# Designing a minibinder against HPr

Target, the phosphocarrier protein HPr from Bacillota: MHTVRLESRYGAADGLTPPIAAKIAECASKYKAHLSIVAGGRMTQIESLISVLSMDLRRGLPLTIVAEGPDAEAAAEDMRKLIEG

Starting design, a 92-residue minibinder: SDEKEEKETIALLALAALEEGRREGWMSEDLARFAEENAKEFLRLFLKDLEKFEEAFEKFFEKHPEELKELFKKAAEKYPEFQPAYDYIMSR

Predicted starting complex, target first:
């Protein structure tokens, strides 16, 4: 099992808007890897729209993208680009 | 606009309630199958054309009105953030 950790920072000025939340969920659904976001000391697994909506993402918030699975690098990089805006 | 942002929020919460209902087993087999078959299309429409999403969701609602109202009630009971979606569907 392959694990990737990428440091990132949330980029969208208006925080976690509905279109961005939907894009995060769609992004995660494209990969076999399991994605999580660590922010503010909390780890959130990106397993559903509810999981995504539970996060308090604001512009500039430092976070870590964690991906575990056979395509973990591609998944983490794709998610990082989305997160950074 | 604030009105568009509110519509996007309600639409996204409706999608999330459908996902949660499938995960939690809150749906009949017929509703769960229908929701699963349409899940990717609903997400695609939400991202590309909110008005078309609203039309598709309304047709879906018309087929299962009472069950969807109950589903959204359960979602709002478990997750207070879902109250706007519950209010929307009950206003129907």
């Amino acid at each position: 099992m392959h694990t990737v950790r990428l440091e990132s920072r949330y980029g969208a000025a208006d925080g976690l808007t509905p279109p961005i939340a939907a894009k995060i969920a769609e992004c995660a659904s494209k990969y076999k890897a399991h994605l999580s976001i660590v922010a503010g000391g909390r780890m959130t697994q990106i397993e559903s729209l509810i999981s995504v909506l539970s996060m308090d993402l604001r512009r500039g918030l430092p976070l870590t993208i964690v991906a575990e699975g056979p395509d973990a690098e591609a998944a983490a990089e794709d998610m990082r680009k989305l997160i950074e805006g | 606009s604030d009105e568009k942002e509110e519509k996007e929020t309600i639409a996204l919460l409706a999608l999330a309630a459908l996902e949660e209902g499938r995960r939690e087993g809150w749906m009949s087999e017929d509703l769960a199958r229908f929701a699963e078959e349409n899940a990717k299309e609903f997400l695609r429409l939400f991202l590309k054309d909110l008005e078309k999403f609203e039309e598709a969701f309304e047709k879906f609602f018309e087929k299962h009105p009472e069950e969807l109202k109950e589903l959204f009630k359960k979602a709002a009971e478990k997750y207070p953030e879902f109250q706007p979606a519950y209010d929307y569907i009950m206003s129907r």

The site on HPr is mostly helical: P18, P19, A21, A22, K23, A25, E26 and S29 form one stretch, while L49, I50 and L53 lie beside the loop residue S48. Structures and effects on binding are all computed, with no experiment behind them. Every change is in the binder, and each mutant is compared with the baseline, the best design so far.

## The proline patch, L49 and the periphery

What does E8->F + F46->W do, given that E8 in helix 1 touches target P18 and P19, and F46 in helix 2 touches P18 and A22?

Prediction: Affinity falls, and the mutant has no reliable binding mode. Two larger rings may crowd the prolines, though neither can be blamed alone.

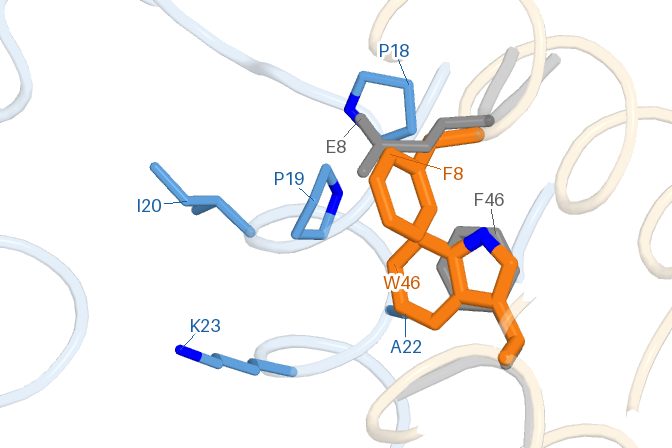
E8->F + F46->W laid onto the baseline pose near target P18, P19 and A22, with old side chains gray, new ones orange and target residues blue. Dashes in these pictures mark polar contacts in a single prediction; the text follows the consensus of the predictions, so the two can differ.

How does E70->K fare, at a helix 4 position with no steady hold on HPr?

Prediction: Affinity stays about level. Lysine makes no lasting contact either, so this charge seems unimportant.

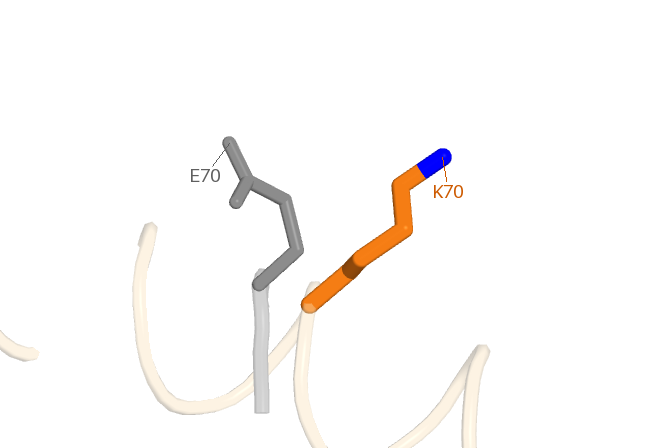
E70->K, with no target residue close enough to draw.

E19 in helix 1 lies against target L49 and hydrogen-bonds to its backbone. What follows from E19->Y + F46->L, which also replaces the ring on target P18 and A22?

Prediction: Affinity falls, leaving the binder's placement uncertain. Losing the carboxylate, shrinking the ring, or both could be responsible.

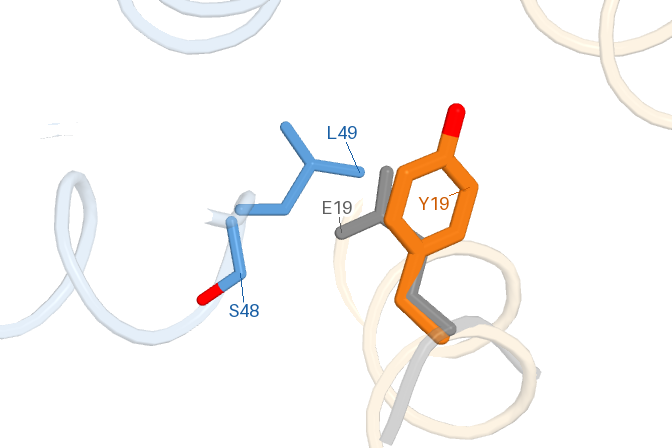
E19->Y laid onto the baseline pose beside target S48 and L49.

L15 in helix 1 only grazes target L49. What about L15->Y?

Prediction: Affinity falls, and no dependable complex emerges. A rigid tyrosine may fit poorly at this edge.

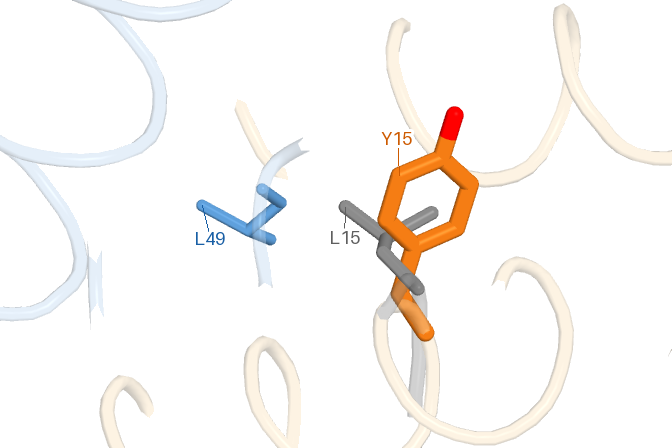
L15->Y near target L49.

Does M27->L matter, in a loop without regular target contact?

Prediction: Affinity hardly moves. Leucine also stays clear of HPr, and the swap is chemically mild.

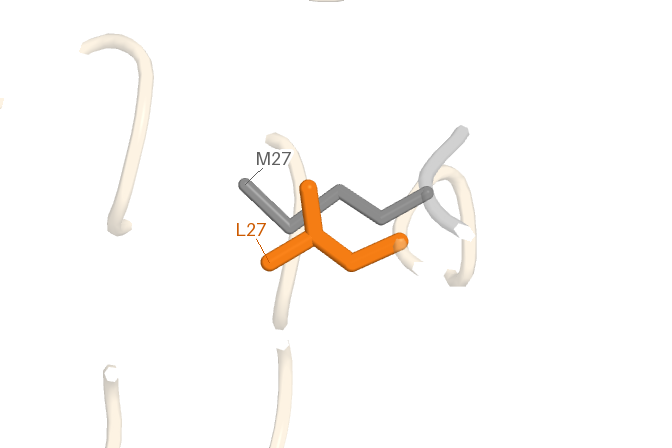
M27->L, with no target residue in drawing range.

## Around target L49 and I50

The loop residue Y79 rests on target I50. What happens with Y79->F?

Prediction: Affinity is essentially unchanged, so the baseline keeps tyrosine. Phenylalanine still covers I50, and binder L47 adds a contact with target P19. The hydroxyl appears dispensable.

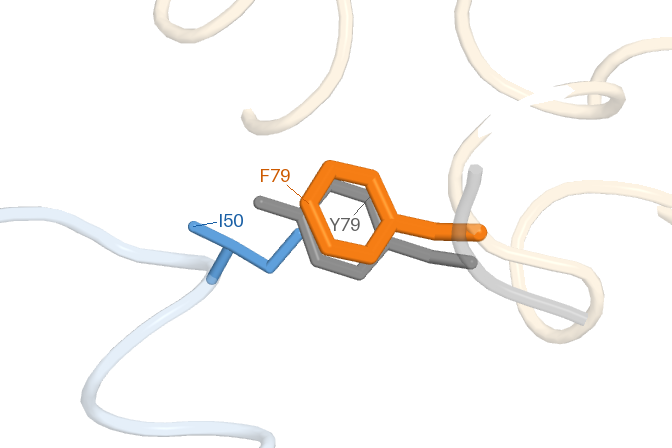
Y79->F beside target I50.

A16 in helix 1 sits against target L49. What is the effect of A16->V?

Prediction: Affinity falls, with no convincing docked arrangement. The helix probably approaches too closely for a branched side chain.

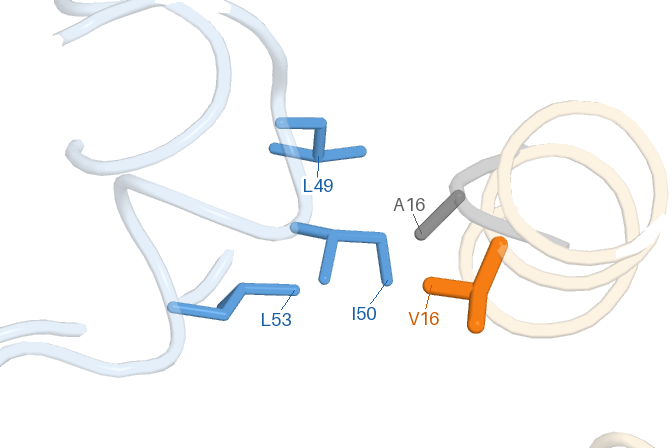
A16->V near target L49, I50 and L53.

One turn along, E20 leans on target I50. How does E20->Y do?

Prediction: The mutant's affinity falls and its orientation becomes doubtful. A bulky ring may not fit where glutamate's flexible stem does.

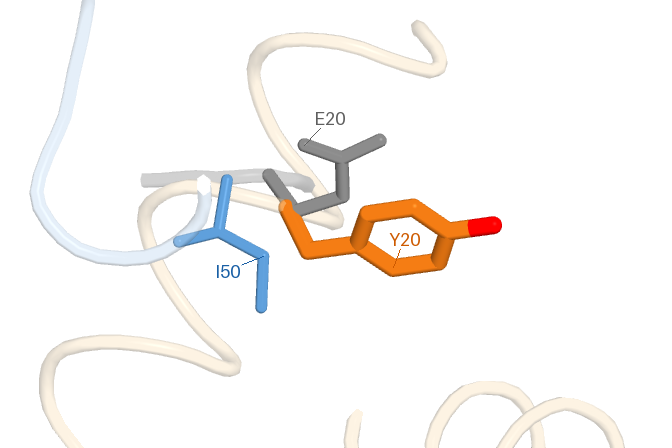
E20->Y next to target I50.

What comes of E19->F + L43->M, replacing the hydrogen-bond partner of target L49 and a helix 2 leucine on target A22 and E26?

Prediction: Affinity falls, without a trustworthy pose. Phenylalanine cannot make that hydrogen bond, but methionine's share is unknown.

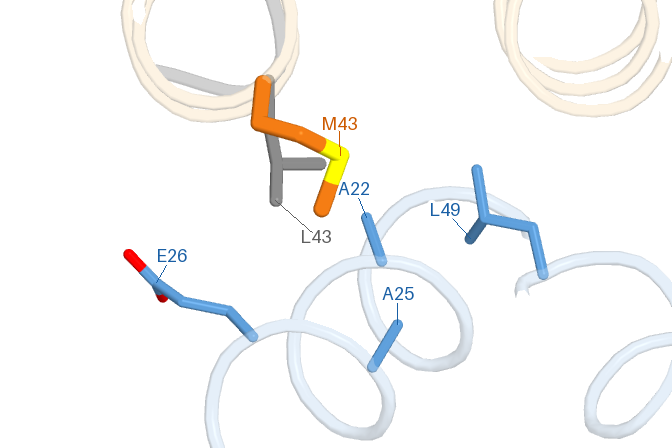
L43->M laid onto the baseline pose near target A22, A25, E26 and L49.

And E19->K alone, reversing the charge beside the backbone of target L49?

Prediction: Again affinity falls and the binder finds no clear seat. Glutamate probably accepts a hydrogen bond from the backbone NH, which lysine's charged amine cannot do.

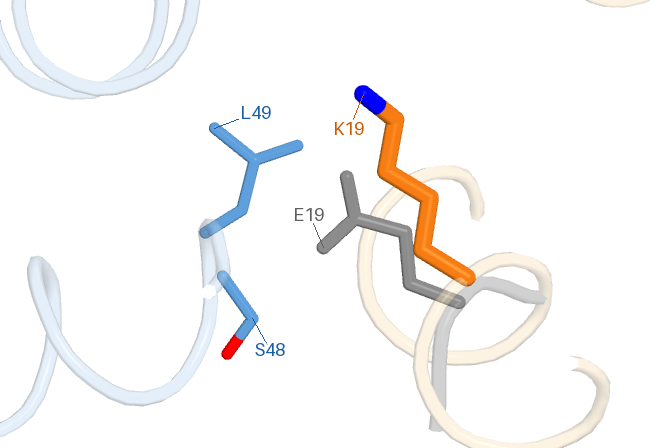
E19->K by target S48 and L49.

What about E19->L, which puts a hydrophobic side chain at that same contact with target L49?

Prediction: Affinity falls here too, with the complex poorly defined. Every replacement tried at position 19 removes the carboxylate, suggesting that nonpolar packing cannot substitute for it.

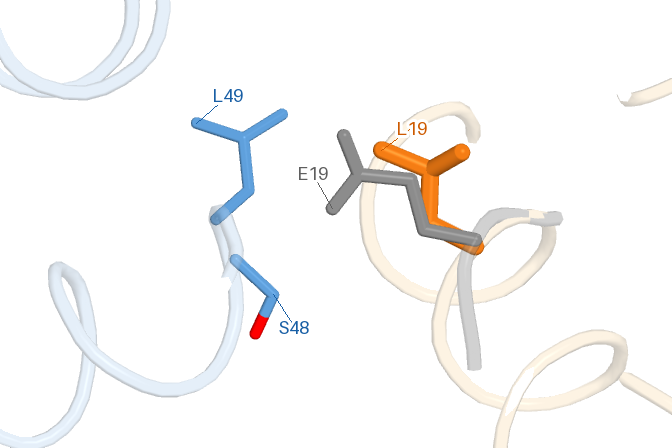
E19->L alongside target S48 and L49.

## The binder's framework and helix 2

Neither A39 in helix 2 nor F61 in helix 3 steadily touches HPr. What does A39->S + F61->V bring?

Prediction: Affinity holds about even. Both new residues remain off the interface, and the fold seems to tolerate them.

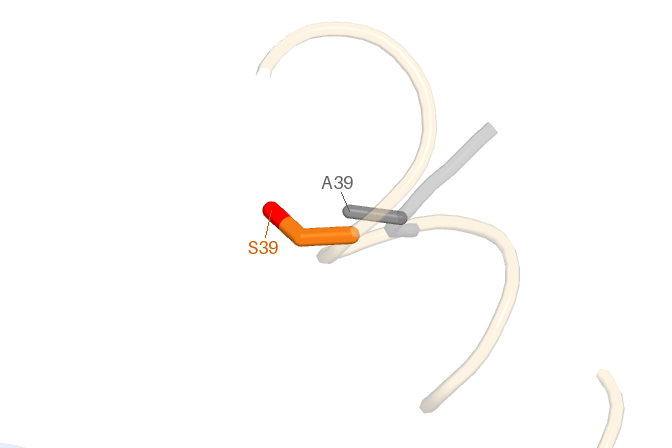
A39->S, with no target residue near enough to show.

R22 in binder helix 1 also lacks a steady target contact. What is the result of R22->V?

Prediction: Affinity rises, and this mutant becomes the baseline. Valine gains no lasting contact, so the interface offers no direct explanation.

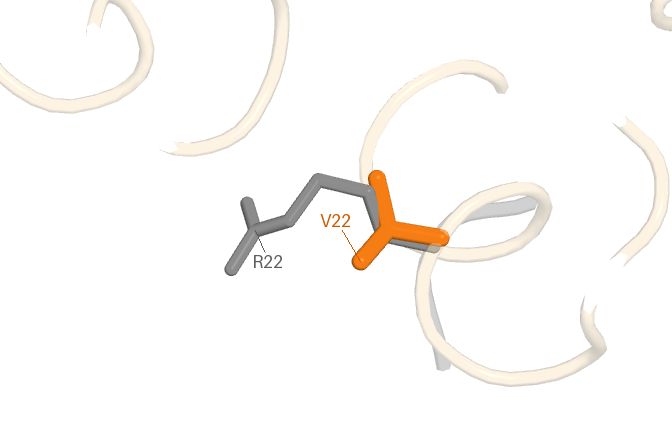
R22->V, with no target residue within the close-up.

L47 in helix 2 now touches target A22, K23 and E26, while A76 in helix 4 has no regular partner on HPr. How does L47->I + A76->V compare?

Prediction: Affinity rises, and both changes are carried forward. Isoleucine keeps the same partners, V76 stays off the target, and binder L43 also reaches target A25. Helix 2 may settle more snugly, but the credit cannot be divided.

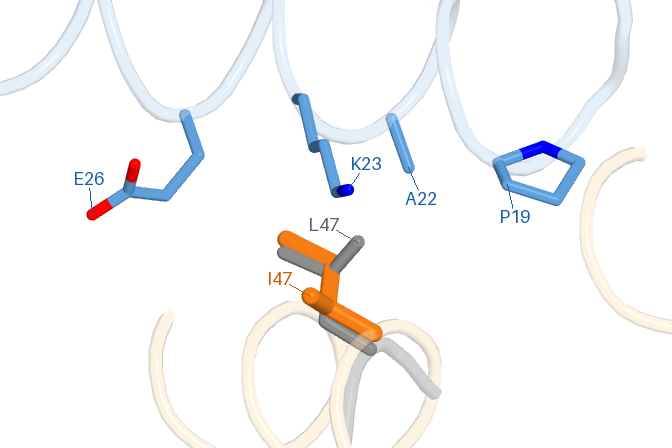
L47->I near target P19, A22, K23 and E26.

## Helix 1 and the rim of the interface

E20 and Y79 both lie against target I50. What happens under E20->N + Y79->K?

Prediction: Affinity falls sharply. N20 still meets I50, but K79 only brushes it. Binder E19 gains a hydrogen bond to the I50 backbone, while E8 loses target P18 and A16 loses target L49. Thinner nonpolar cover over I50 may shift helix 1, though either change could contribute.

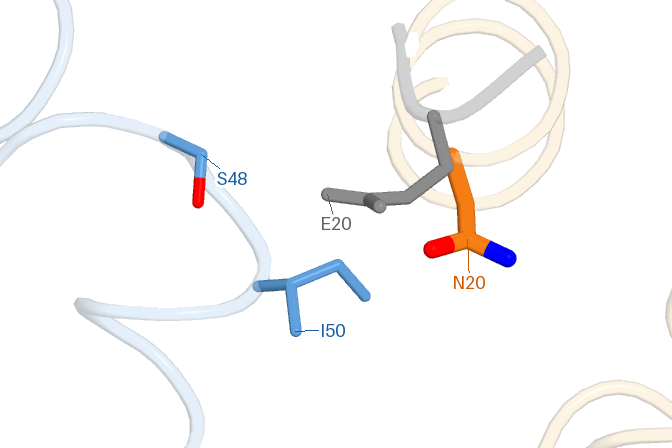
E20->N near target S48 and I50.

E81 in helix 5 makes only glancing contact with target I50. What does E81->G do?

Prediction: There is little difference in affinity. The contact disappears, which suggests it contributes little.

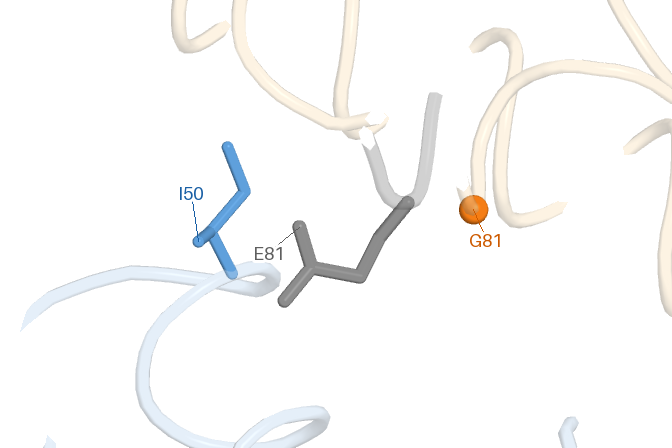
E81->G near target I50.

How does E8->M fare, where glutamate lies on target P18 and P19?

Prediction: Affinity falls. Methionine keeps both proline contacts, but binder E20 slips off target I50. As with the earlier phenylalanine, a nonpolar residue may suit this edge less well, although the contacts leave the cause unclear.

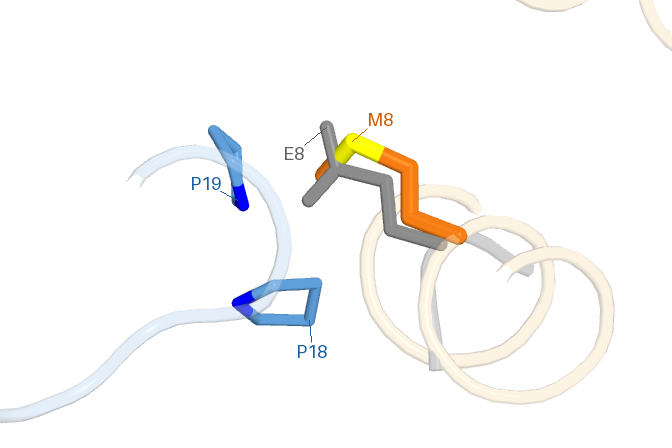
E8->M against target P18 and P19.

What follows from E20->D + I47->M, with E20 on target I50 and I47 on target A22, K23 and E26?

Prediction: Affinity falls steeply, and no credible binding mode remains. Aspartate brings its charge nearer the backbone and methionine gives up a compact, branched shape; either might spoil the fit.

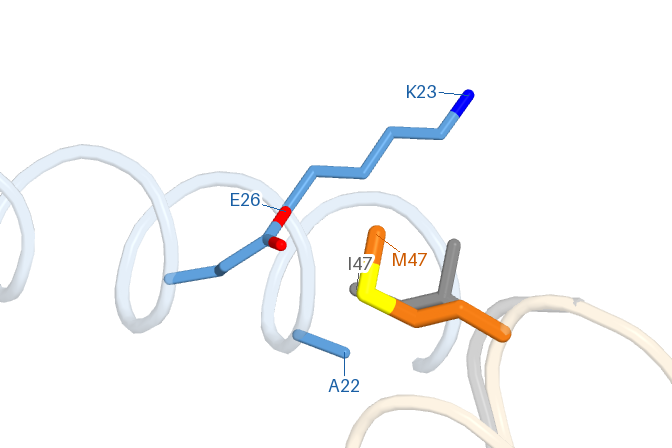
I47->M near target A22, K23 and E26.

A11 in helix 1 has no steady contact with HPr. What about A11->G?

Prediction: Affinity rises, and the change joins the baseline. Glycine makes no lasting contact and usually destabilizes helices, so the gain is unexplained, though removing a methyl might let neighbors adjust.

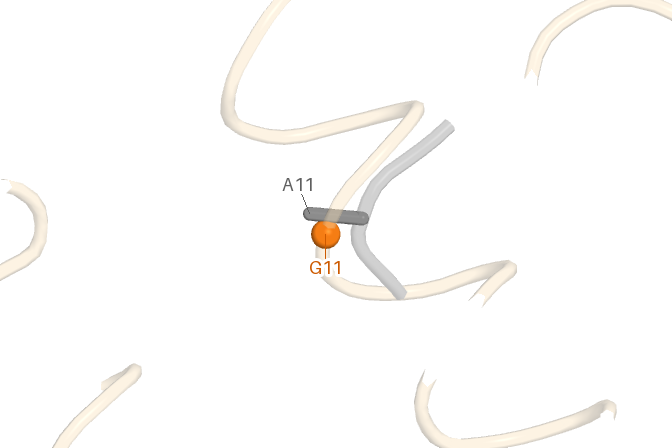
A11->G, with no target residue close enough to appear.

## The whole interface

The best design carries A11->G + R22->V + L47->I + A76->V. Its predicted affinity is far above the starting design's, and its interface is modelled with confidence.

Final design: SDEKEEKETIGLLALAALEEGVREGWMSEDLARFAEENAKEFLRLFIKDLEKFEEAFEKFFEKHPEELKELFKKAVEKYPEFQPAYDYIMSR

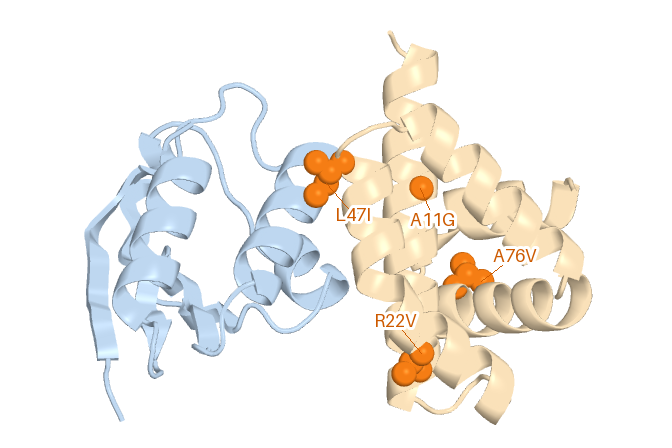
The final complex, with HPr pale blue, the binder pale orange and side chains that differ from the start as orange spheres.

The predictions favor a mostly nonpolar face with a polar anchor. Binder E19 supplies that anchor, touching target S48 and L49 and hydrogen-bonding to the L49 backbone. Beside it, a small A16 fits against L49, while L12, never varied, spans target P18, A22, L49 and L53.

Target I50 is covered by binder E20, Y79 and F82. Glutamate is favored at 20, and either tyrosine or phenylalanine serves at 79. Along the other target helix, binder L43, F46 and I47 lay hydrophobic side chains around A22, and E8 meets P19. The preferences at 43, 46 and 47 are less certain, since these positions change only in pairs.

The modelled results argue against replacing E19, adding bulk at 15, 16 or 20, making position 8 nonpolar, or weakening the cover over target I50. They also favor looking beyond the contact face, since G11 and V22 each raise predicted affinity without steadily touching HPr.